# A nanobody against a Bacteroidota/Chlorobiota DNA-binding protein

A tryptophan in a loop is the landmark of this site, offering a broad indole ring for a binder to lie against. It belongs to a DNA-binding protein from the Bacteroidota/Chlorobiota group, and the sequence used here may be one domain of that protein. The binder is a 124-residue nanobody (VHH). All structures and shifts in binding come from computation, not experiment.

Target sequence: MTIEEIQNICQQLRGVTEDIKWENHLCFNVGGKMFLVTAPDSTPATASFKVPDEIFEEVAAKKGFSPAAYLARYKWVYVDNINRLNLEEWQAYIKQSYDLIFAKLPTKIRKEISLNN

Starting nanobody: QVQLQESGGGLVQPGGSLRLSCAASGFTFSNSIMSWVRQAPGEGREWVSGILPGLDVTDYADSVKGRFTIARDNVKNTLYLLMDSLKSDDTAVYYCAKVRYLGPPGDLGPISSWGQGTQVTVSS

A model of the two together, with the target as the first chain:
């Protein structure tokens, strides 16, 4: 897995933007809200993302995973190496995090994103 | 050069309050993850609290939750820790720290820079 492969997954989702937060984190946003945070300059590269409440404890307990610092109360998990997951798993987790964040956007913003391709 | 200088420590009675300050320079303070870490006598360092920039998202160790408040002033480039209802177990050297990466809760590995520390003593 590379950061470029992760970027390609995110770019297929509607209304996604990228920016740099906290000096060195490449973040992916929908409607101005983060759904994926990466540390591309870490060795290895790391990532954090939101999961459903129901699976949070299970996912956070996986090898190389934990609750994400500061964001655990929002059910974000941290992975210590982007290679802990394969491409198919990244596609599933990224889509899931995106959907969780998207669902909480204001209705007007959600409609605007859904209409734009 | 990252510089972090803590102040505001001292001797206080149980139930008392203190406000710690950390003057920061040499980096873009307003865009940096910041934390407080403490070290009690004879013990390892313990993460106390942290704050993400932008949204003022804060987090606390269970041992201090509800008693301590982390805050930041981006105009003065200063990090604060307001400590209320102090107990003898809060006696420690308190360090200001700059965090390099988002990581696991309480992990000190992501910390890239440390201050010199300020002593807090809660007398029984």
């Amino acid at each position: 897995m590379t950061i470029e492969e992760i970027q390609n997954i995110c770019q297929q989702l509607r209304g996604v933007t990228e920016d740099i937060k906290w000096e060195n984190h490449l973040c992916f946003n929908v409607g101005g809200k983060m759904f994926l945070v990466t540390a591309p300059d870490s060795t290895p590269a790391t990532a954090s993302f939101k999961v459903p409440d129901e699976i949070f404890e299970e996912v956070a307990a996986k090898k190389g995973f934990s609750p994400a610092a500061y964001l655990a109360r929002y059910k974000w998990v941290y992975v210590d190496n982007i290679n802990r997951l394969n491409l198919e798993e990244w596609q599933a987790y990224i889509k899931q995090s995106y959907d969780l964040i998207f669902a909480k956007l204001p209705t007007k913003i959600r409609k605007e994103i859904s209409l734009n391709n | 050069q990252v510089q972090l200088q803590e102040s505001g420590g001292g001797l206080v009675q149980p139930g008392g309050s203190l406000r710690l300050s950390c003057a920061a320079s040499g980096f873009t303070f307003s865009n940096s993850i910041m934390s407080w870490v403490r070290q009690a006598p004879g013990e390892g360092r313990e993460w106390v609290s942290g704050i993400l920039p932008g949204l003022d998202v804060t987090d606390y160790a269970d041992s201090v939750k509800g008693r301590f408040t982390i805050a930041r002033d981006n105009v003065k480039n200063t990090l604060y820790l307001l400590m209320d209802s102090l107990k003898s177990d809060d006696t420690a050297v308190y360090y200001c720290a700059k965090v390099r990466y988002l990581g696991p809760p309480g992990d000190l590995g992501p910390i890239s820079s440390w201050g010199q520390g300020t002593q807090v003593t809660v007398s029984s």

Numbering is sequential along each chain and follows no antibody scheme. Every round alters the parent, meaning the best design so far.

## The binding loops around target Trp22 and Tyr70

The first round combines Leu52Gly/Gly103Val. In the parent, Leu52 of CDR2 rests against target Trp22, Tyr70 and Leu71, while Gly103 of CDR3 shares a backbone-to-backbone hydrogen bond with target Ala69. Predicted binding is much weaker, and the parent stays. The variant cannot be placed reliably on the target. Removing a hydrophobic side chain and crowding a close backbone contact could each do harm, but this round cannot separate them.

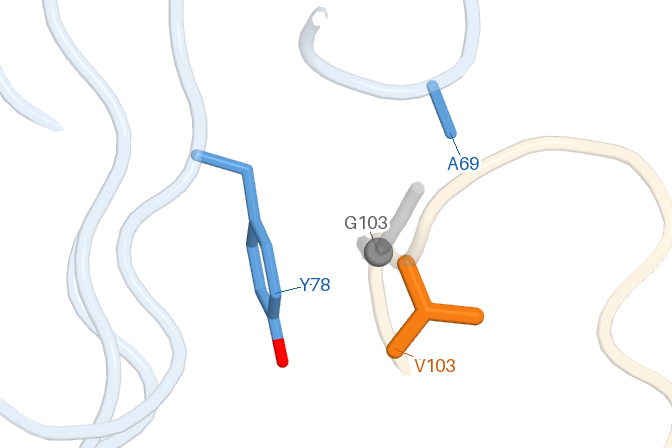
Gly103Val near target Ala69 and Tyr78, with the old residue in gray, the new one in orange and target residues in blue. Each close-up shows one of several predicted models, with close polar atoms joined by dashes; only those that persist from model to model count as bonds in the text.

Phe27His changes a CDR1 residue that only grazes target Glu23. The modelled interaction gets weaker, so Phe27 is retained. The histidine finds no lasting partner, although binder Thr28 gains a hydrogen bond to target Glu23, the backbone of binder Pro53 gains one to target Trp22, and binder Tyr101 meets target Asp41. These gains do not explain the decline. The phenylalanine may support the shape of CDR1 better than a smaller, more polar ring can.

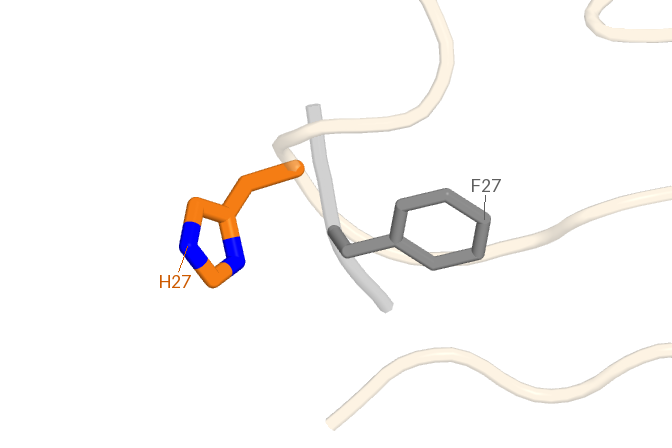
Phe27His, with the old binder laid onto the new pose and no target residue close enough to draw.

In CDR3, Arg100Asn replaces a residue whose backbone hydrogen-bonds to target Asn24. Predicted binding is greatly reduced, and the substitution is dropped. The asparagine merely brushes the target from Trp22 to His25, without that bond. Binder Ser32 also loses its hydrogen bond to target Glu23, and binder Tyr101 comes away from target Ala39 and Ser42. The arginine side chain probably helps hold this stretch of CDR3 in position, even though the contact itself runs through the backbone.

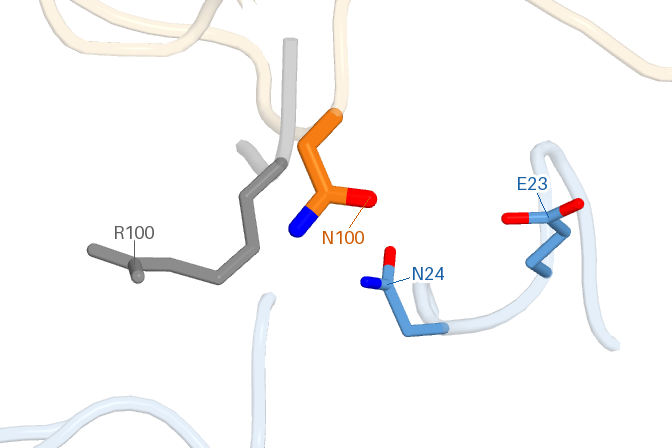
Arg100Asn beside target Glu23 and Asn24.

Gly50Glu puts an acidic side chain at a CDR2 position that makes only faint contact with target Tyr70. The result is a far weaker modelled interaction, leaving the parent in place. No dependable pose emerges from which to read new contacts. A plausible cause is that glutamate needs both room and water, and may find little of either near the tyrosine ring.

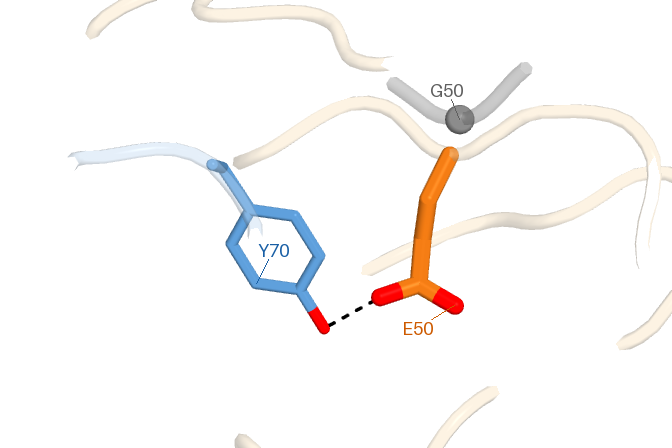
Gly50Glu beside target Tyr70.

Pro53Gly removes a CDR2 ring that lies against target Trp22. Predicted binding is improved, and this variant becomes the parent. Gly53 hydrogen-bonds to the tryptophan through its backbone, while binder Ser32 gives up its bond to target Glu23. Glycine is more flexible than proline and has a backbone NH, so it may let the loop settle into better hydrogen-bonding geometry.

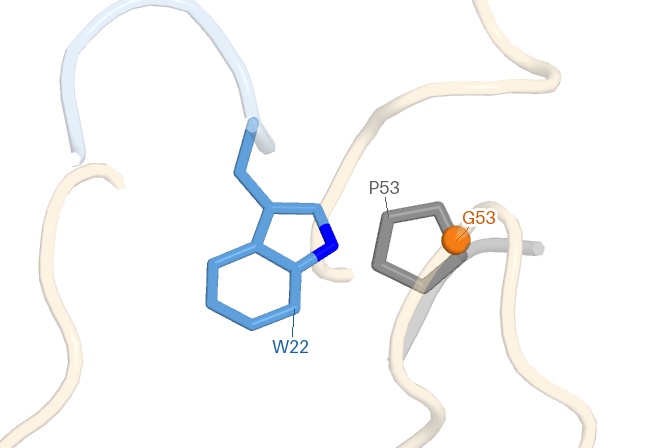
Pro53Gly beside target Trp22.

The next round pairs Ser32Asp/Leu52Phe. Ser32 of CDR1 now just skims target Trp22, and binder Leu52 still sits among target Trp22, Tyr70 and Leu71. Together the substitutions make predicted binding much weaker, and neither is kept. The model gives no trustworthy arrangement of the complex. Phenylalanine may be too bulky for the leucine's space, or aspartate may repel target Glu23, but neither effect is tested alone.

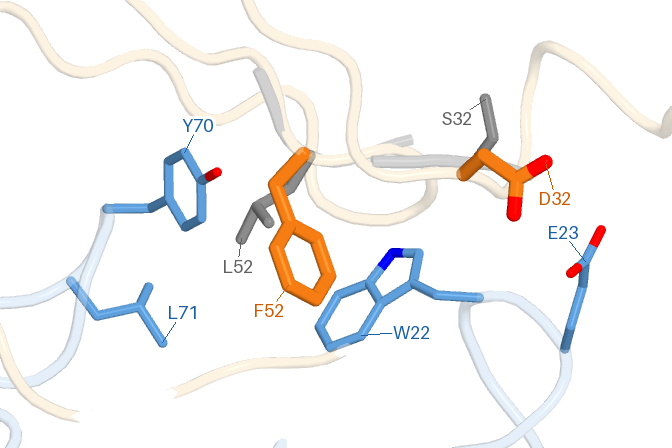
Ser32Asp/Leu52Phe, with the variant laid onto the earlier design's pose, near target Trp22, Glu23, Tyr70 and Leu71.

## CDR3 and the surface around target Ala69 and Tyr78

Gly103Ile adds a branched hydrophobic side chain where the binder's backbone bonds to that of target Ala69. Predicted binding is reduced, so glycine stays. The isoleucine reaches target Tyr78 and binder Leu102 gains packing against target His25, but the Ala69 bond disappears and binder Pro105 leaves target Pro67. The added nonpolar contact apparently fails to repay the disturbance to the loop.

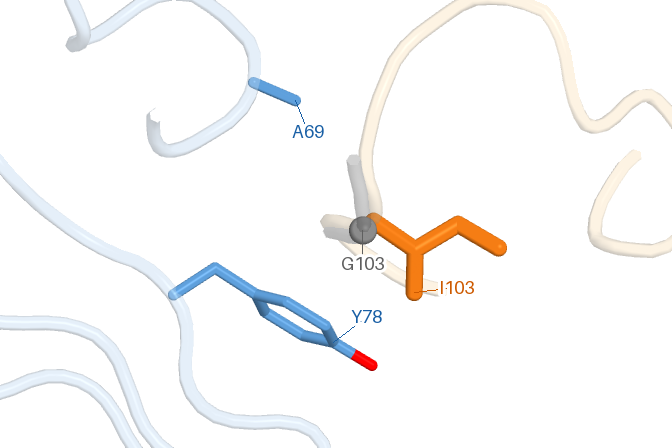
Gly103Ile with target Ala69 and Tyr78.

One position along, Pro104Val exchanges a proline that leans on target Tyr78. The modelled interaction gets stronger, and Val104 joins Gly53 in the parent. Valine keeps the Tyr78 contact and also touches target Ser66, though a hydrogen bond from binder Asp59 to the backbone of target Tyr70 is lost. Its branched side chain likely covers this patch more fully than the proline ring does.

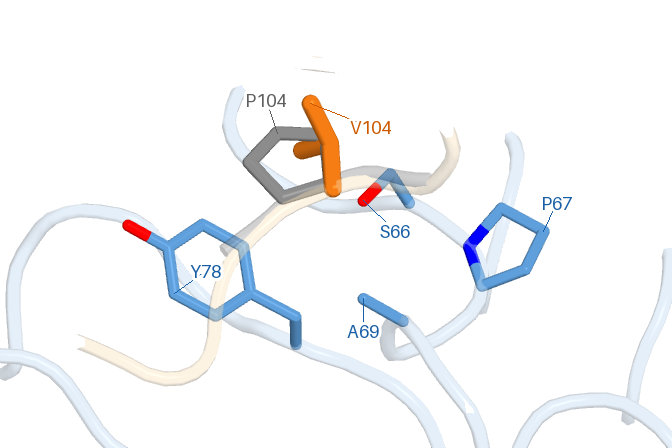
Pro104Val among target Ser66, Pro67, Ala69 and Tyr78.

Gly103Thr places a small polar side chain on the glycine that bonds to the backbone of target Ala69. This time predicted binding is far weaker, and the parent is unaltered. The bond survives, but binder Leu102 loses target Ala69 while gaining Trp22, and binder Leu52 loses target Leu71. Keeping the hydrogen bond seems insufficient if making room for a side chain shifts the surrounding packing.

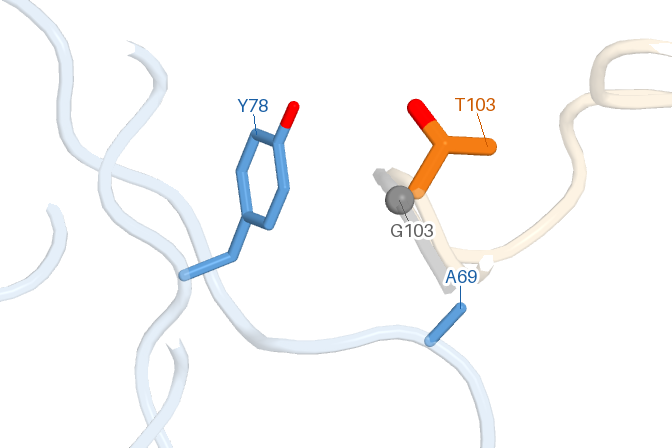
Gly103Thr with target Ala69 and Tyr78.

Pro105Ser alters the CDR3 proline that spans target Pro67, Ala68 and Ala69. Predicted binding is essentially unchanged, and the parent keeps its proline. Serine packs only against Pro67, but it also forms a backbone-to-backbone hydrogen bond with that residue. The NH that proline lacks may roughly compensate for the narrower contact.

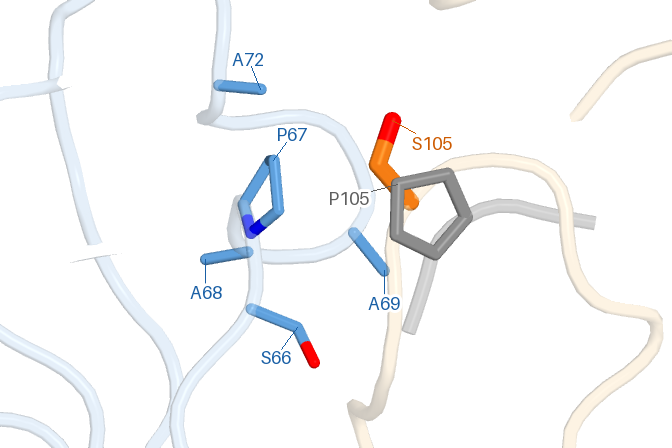
Pro105Ser near target Ser66, Pro67, Ala68, Ala69 and Ala72.

Asp107Glu lengthens an acidic CDR3 residue that has no persistent contact with the target. The modelled interaction gets much weaker, and the substitution is discarded. Glutamate makes no stable contact either, while binder Val104 separates from target Ser66. The contacts hardly account for so large an effect. Perhaps the shorter aspartate helps organize the loop from within.

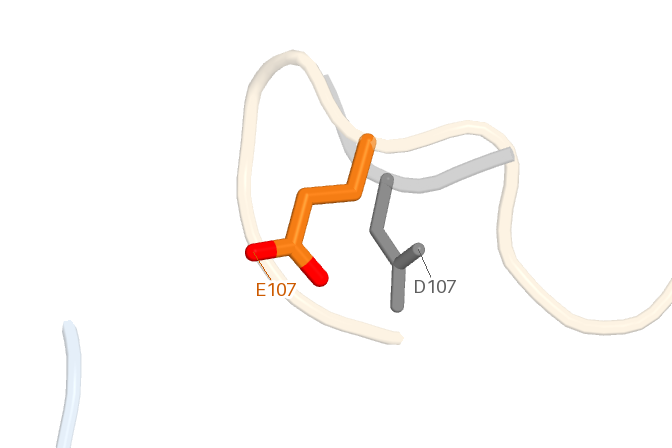
Asp107Glu, with no target residue close enough to draw.

Gly103Ile returns, now in the parent carrying Val104, where the glycine still bonds to target Ala69. Here predicted binding is sharply reduced, and Gly103 remains. The isoleucine scarcely reaches target Ala69 and Tyr78. Binder Leu102 picks up target His25, but binder Leu52, Val104 and Pro105 lose target Leu71, Ser66 and Pro67, respectively. Every replacement tried at position 103 branches next to the backbone, which suggests that such bulk keeps the loop from seating properly.

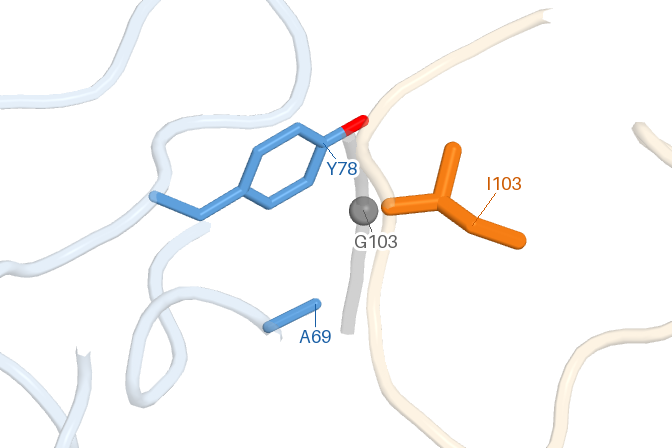
Gly103Ile in this round, with target Ala69 and Tyr78.

## CDR2 and CDR3 around target Lys21, Pro67 and Arg73

Asp59Ile swaps a charged CDR2 residue lying against target Tyr70 for a hydrophobic one. Much weaker predicted binding follows, so Asp59 is kept. Isoleucine still meets Tyr70, and binder Leu102 gains contact with target Trp22 and His25. However, binder Leu52 loses target Leu71, binder Leu55 loses target Trp22, and the backbone of binder Thr58 no longer bonds to target Arg73. An acid near that arginine may help align CDR2 in a way that a nonpolar group cannot.

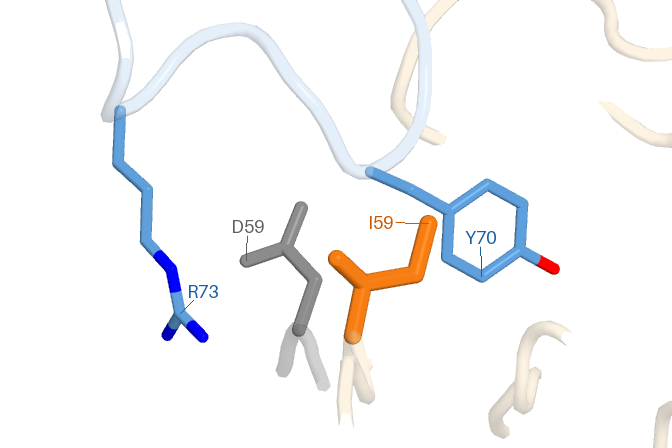
Asp59Ile beside target Tyr70 and Arg73.

Gly54Leu/Leu55Ile changes adjacent CDR2 residues. The glycine has no regular partner, whereas the leucine rests on target Trp22 and Met34. Predicted binding is stronger, and both substitutions pass into the parent. Leu54 lies against target Lys21, Ile55 keeps Trp22 but not Met34, and binder Asp59 gains a salt bridge to target Arg73. The hydrocarbon stem of lysine is a reasonable partner for leucine, and the salt bridge may contribute too, but neither substitution can be credited alone.

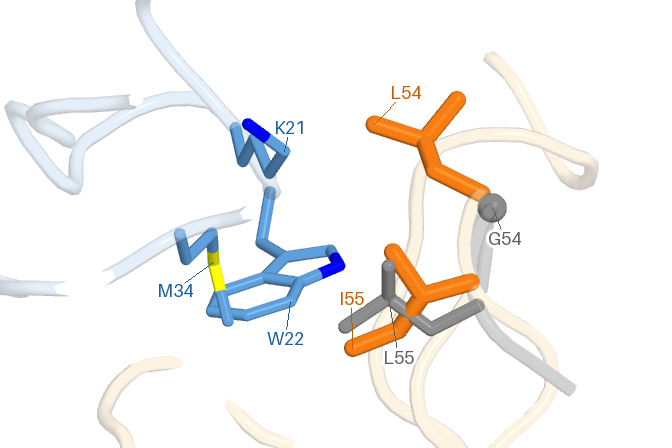
Gly54Leu/Leu55Ile near target Lys21, Trp22 and Met34.

Pro105Val revisits the CDR3 proline covering target Pro67, Ala68 and Ala69. The modelled interaction becomes far weaker, and proline stays. Like serine earlier, valine touches Pro67 and bonds to its backbone. Elsewhere, binder Leu102 gains target His25, and Trp47 of the nanobody framework loses target Tyr70. Since serine makes the same local contacts without a penalty, valine's branched bulk may be the difficulty, although the parents in these rounds differ.

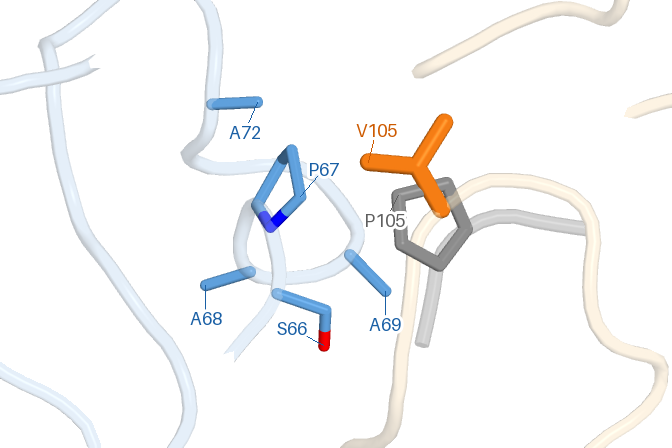
Pro105Val near target Ser66, Pro67, Ala68, Ala69 and Ala72.

Thr58Asp introduces an acid at a CDR2 position whose backbone hydrogen-bonds to target Arg73. Predicted binding stays about the same, and the substitution is not carried forward. Aspartate preserves the bond and adds a salt bridge to the arginine. Binder Asp59 already pairs with Arg73 in the parent, so another carboxylate may gain little beyond the cost of shedding water.

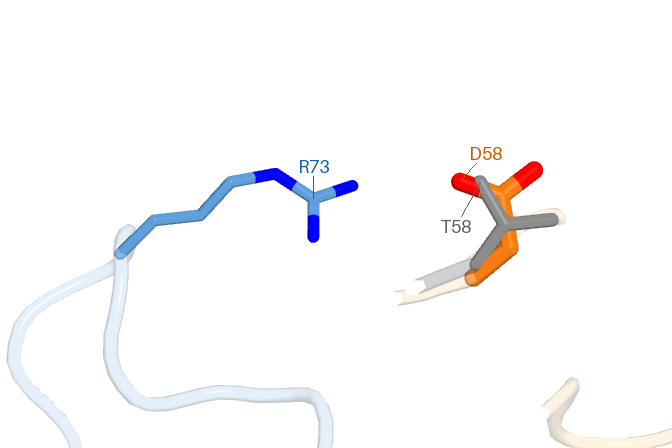
Thr58Asp beside target Arg73.

## The whole interface

The best design carries Pro53Gly/Gly54Leu/Leu55Ile/Pro104Val. Its predicted binding is much stronger than that of the starting nanobody, and its interface is modelled with confidence.

Final nanobody: QVQLQESGGGLVQPGGSLRLSCAASGFTFSNSIMSWVRQAPGEGREWVSGILGLIDVTDYADSVKGRFTIARDNVKNTLYLLMDSLKSDDTAVYYCAKVRYLGVPGDLGPISSWGQGTQVTVSS

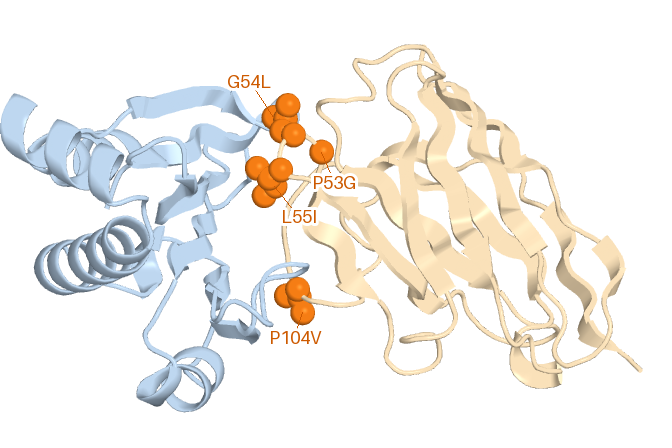
The final complex, with the target in pale blue, the binder in pale orange and side chains that differ from the start as orange spheres.

The predictions favor a largely aliphatic surface over target Trp22, Tyr70 and Leu71, supplied by binder Ile33, Leu52, Ile55 and Val57, with framework Trp47 alongside. In CDR2 they prefer glycine to proline at 53, and they favor Leu54 and Ile55 as a pair facing target Lys21 and Trp22. Polar contacts complete this surface: binder Asp59 pairs with target Arg73, binder Lys98 pairs with target Glu23, and binder Asn31 bonds to the backbone of target Trp22.

In CDR3, the favored arrangement lets the backbones of Arg100, Leu102 and Gly103 bond to target Asn24, His25 and Ala69, respectively. It has glycine at 103, valine at 104 against target Ser66 and Tyr78, and proline at 105, where serine is tolerated.

The predictions disfavor branched side chains at binder positions 103 and 105, glutamate at 50, asparagine at 100 and isoleucine in place of Asp59. Leu52 appears worth keeping, though it is only ever changed alongside another residue, and an extra acid at 58 brings no clear benefit. They also favor retaining binder Phe27 and Asp107, where even modest substitutions reduce predicted binding despite little or no direct contact with the target.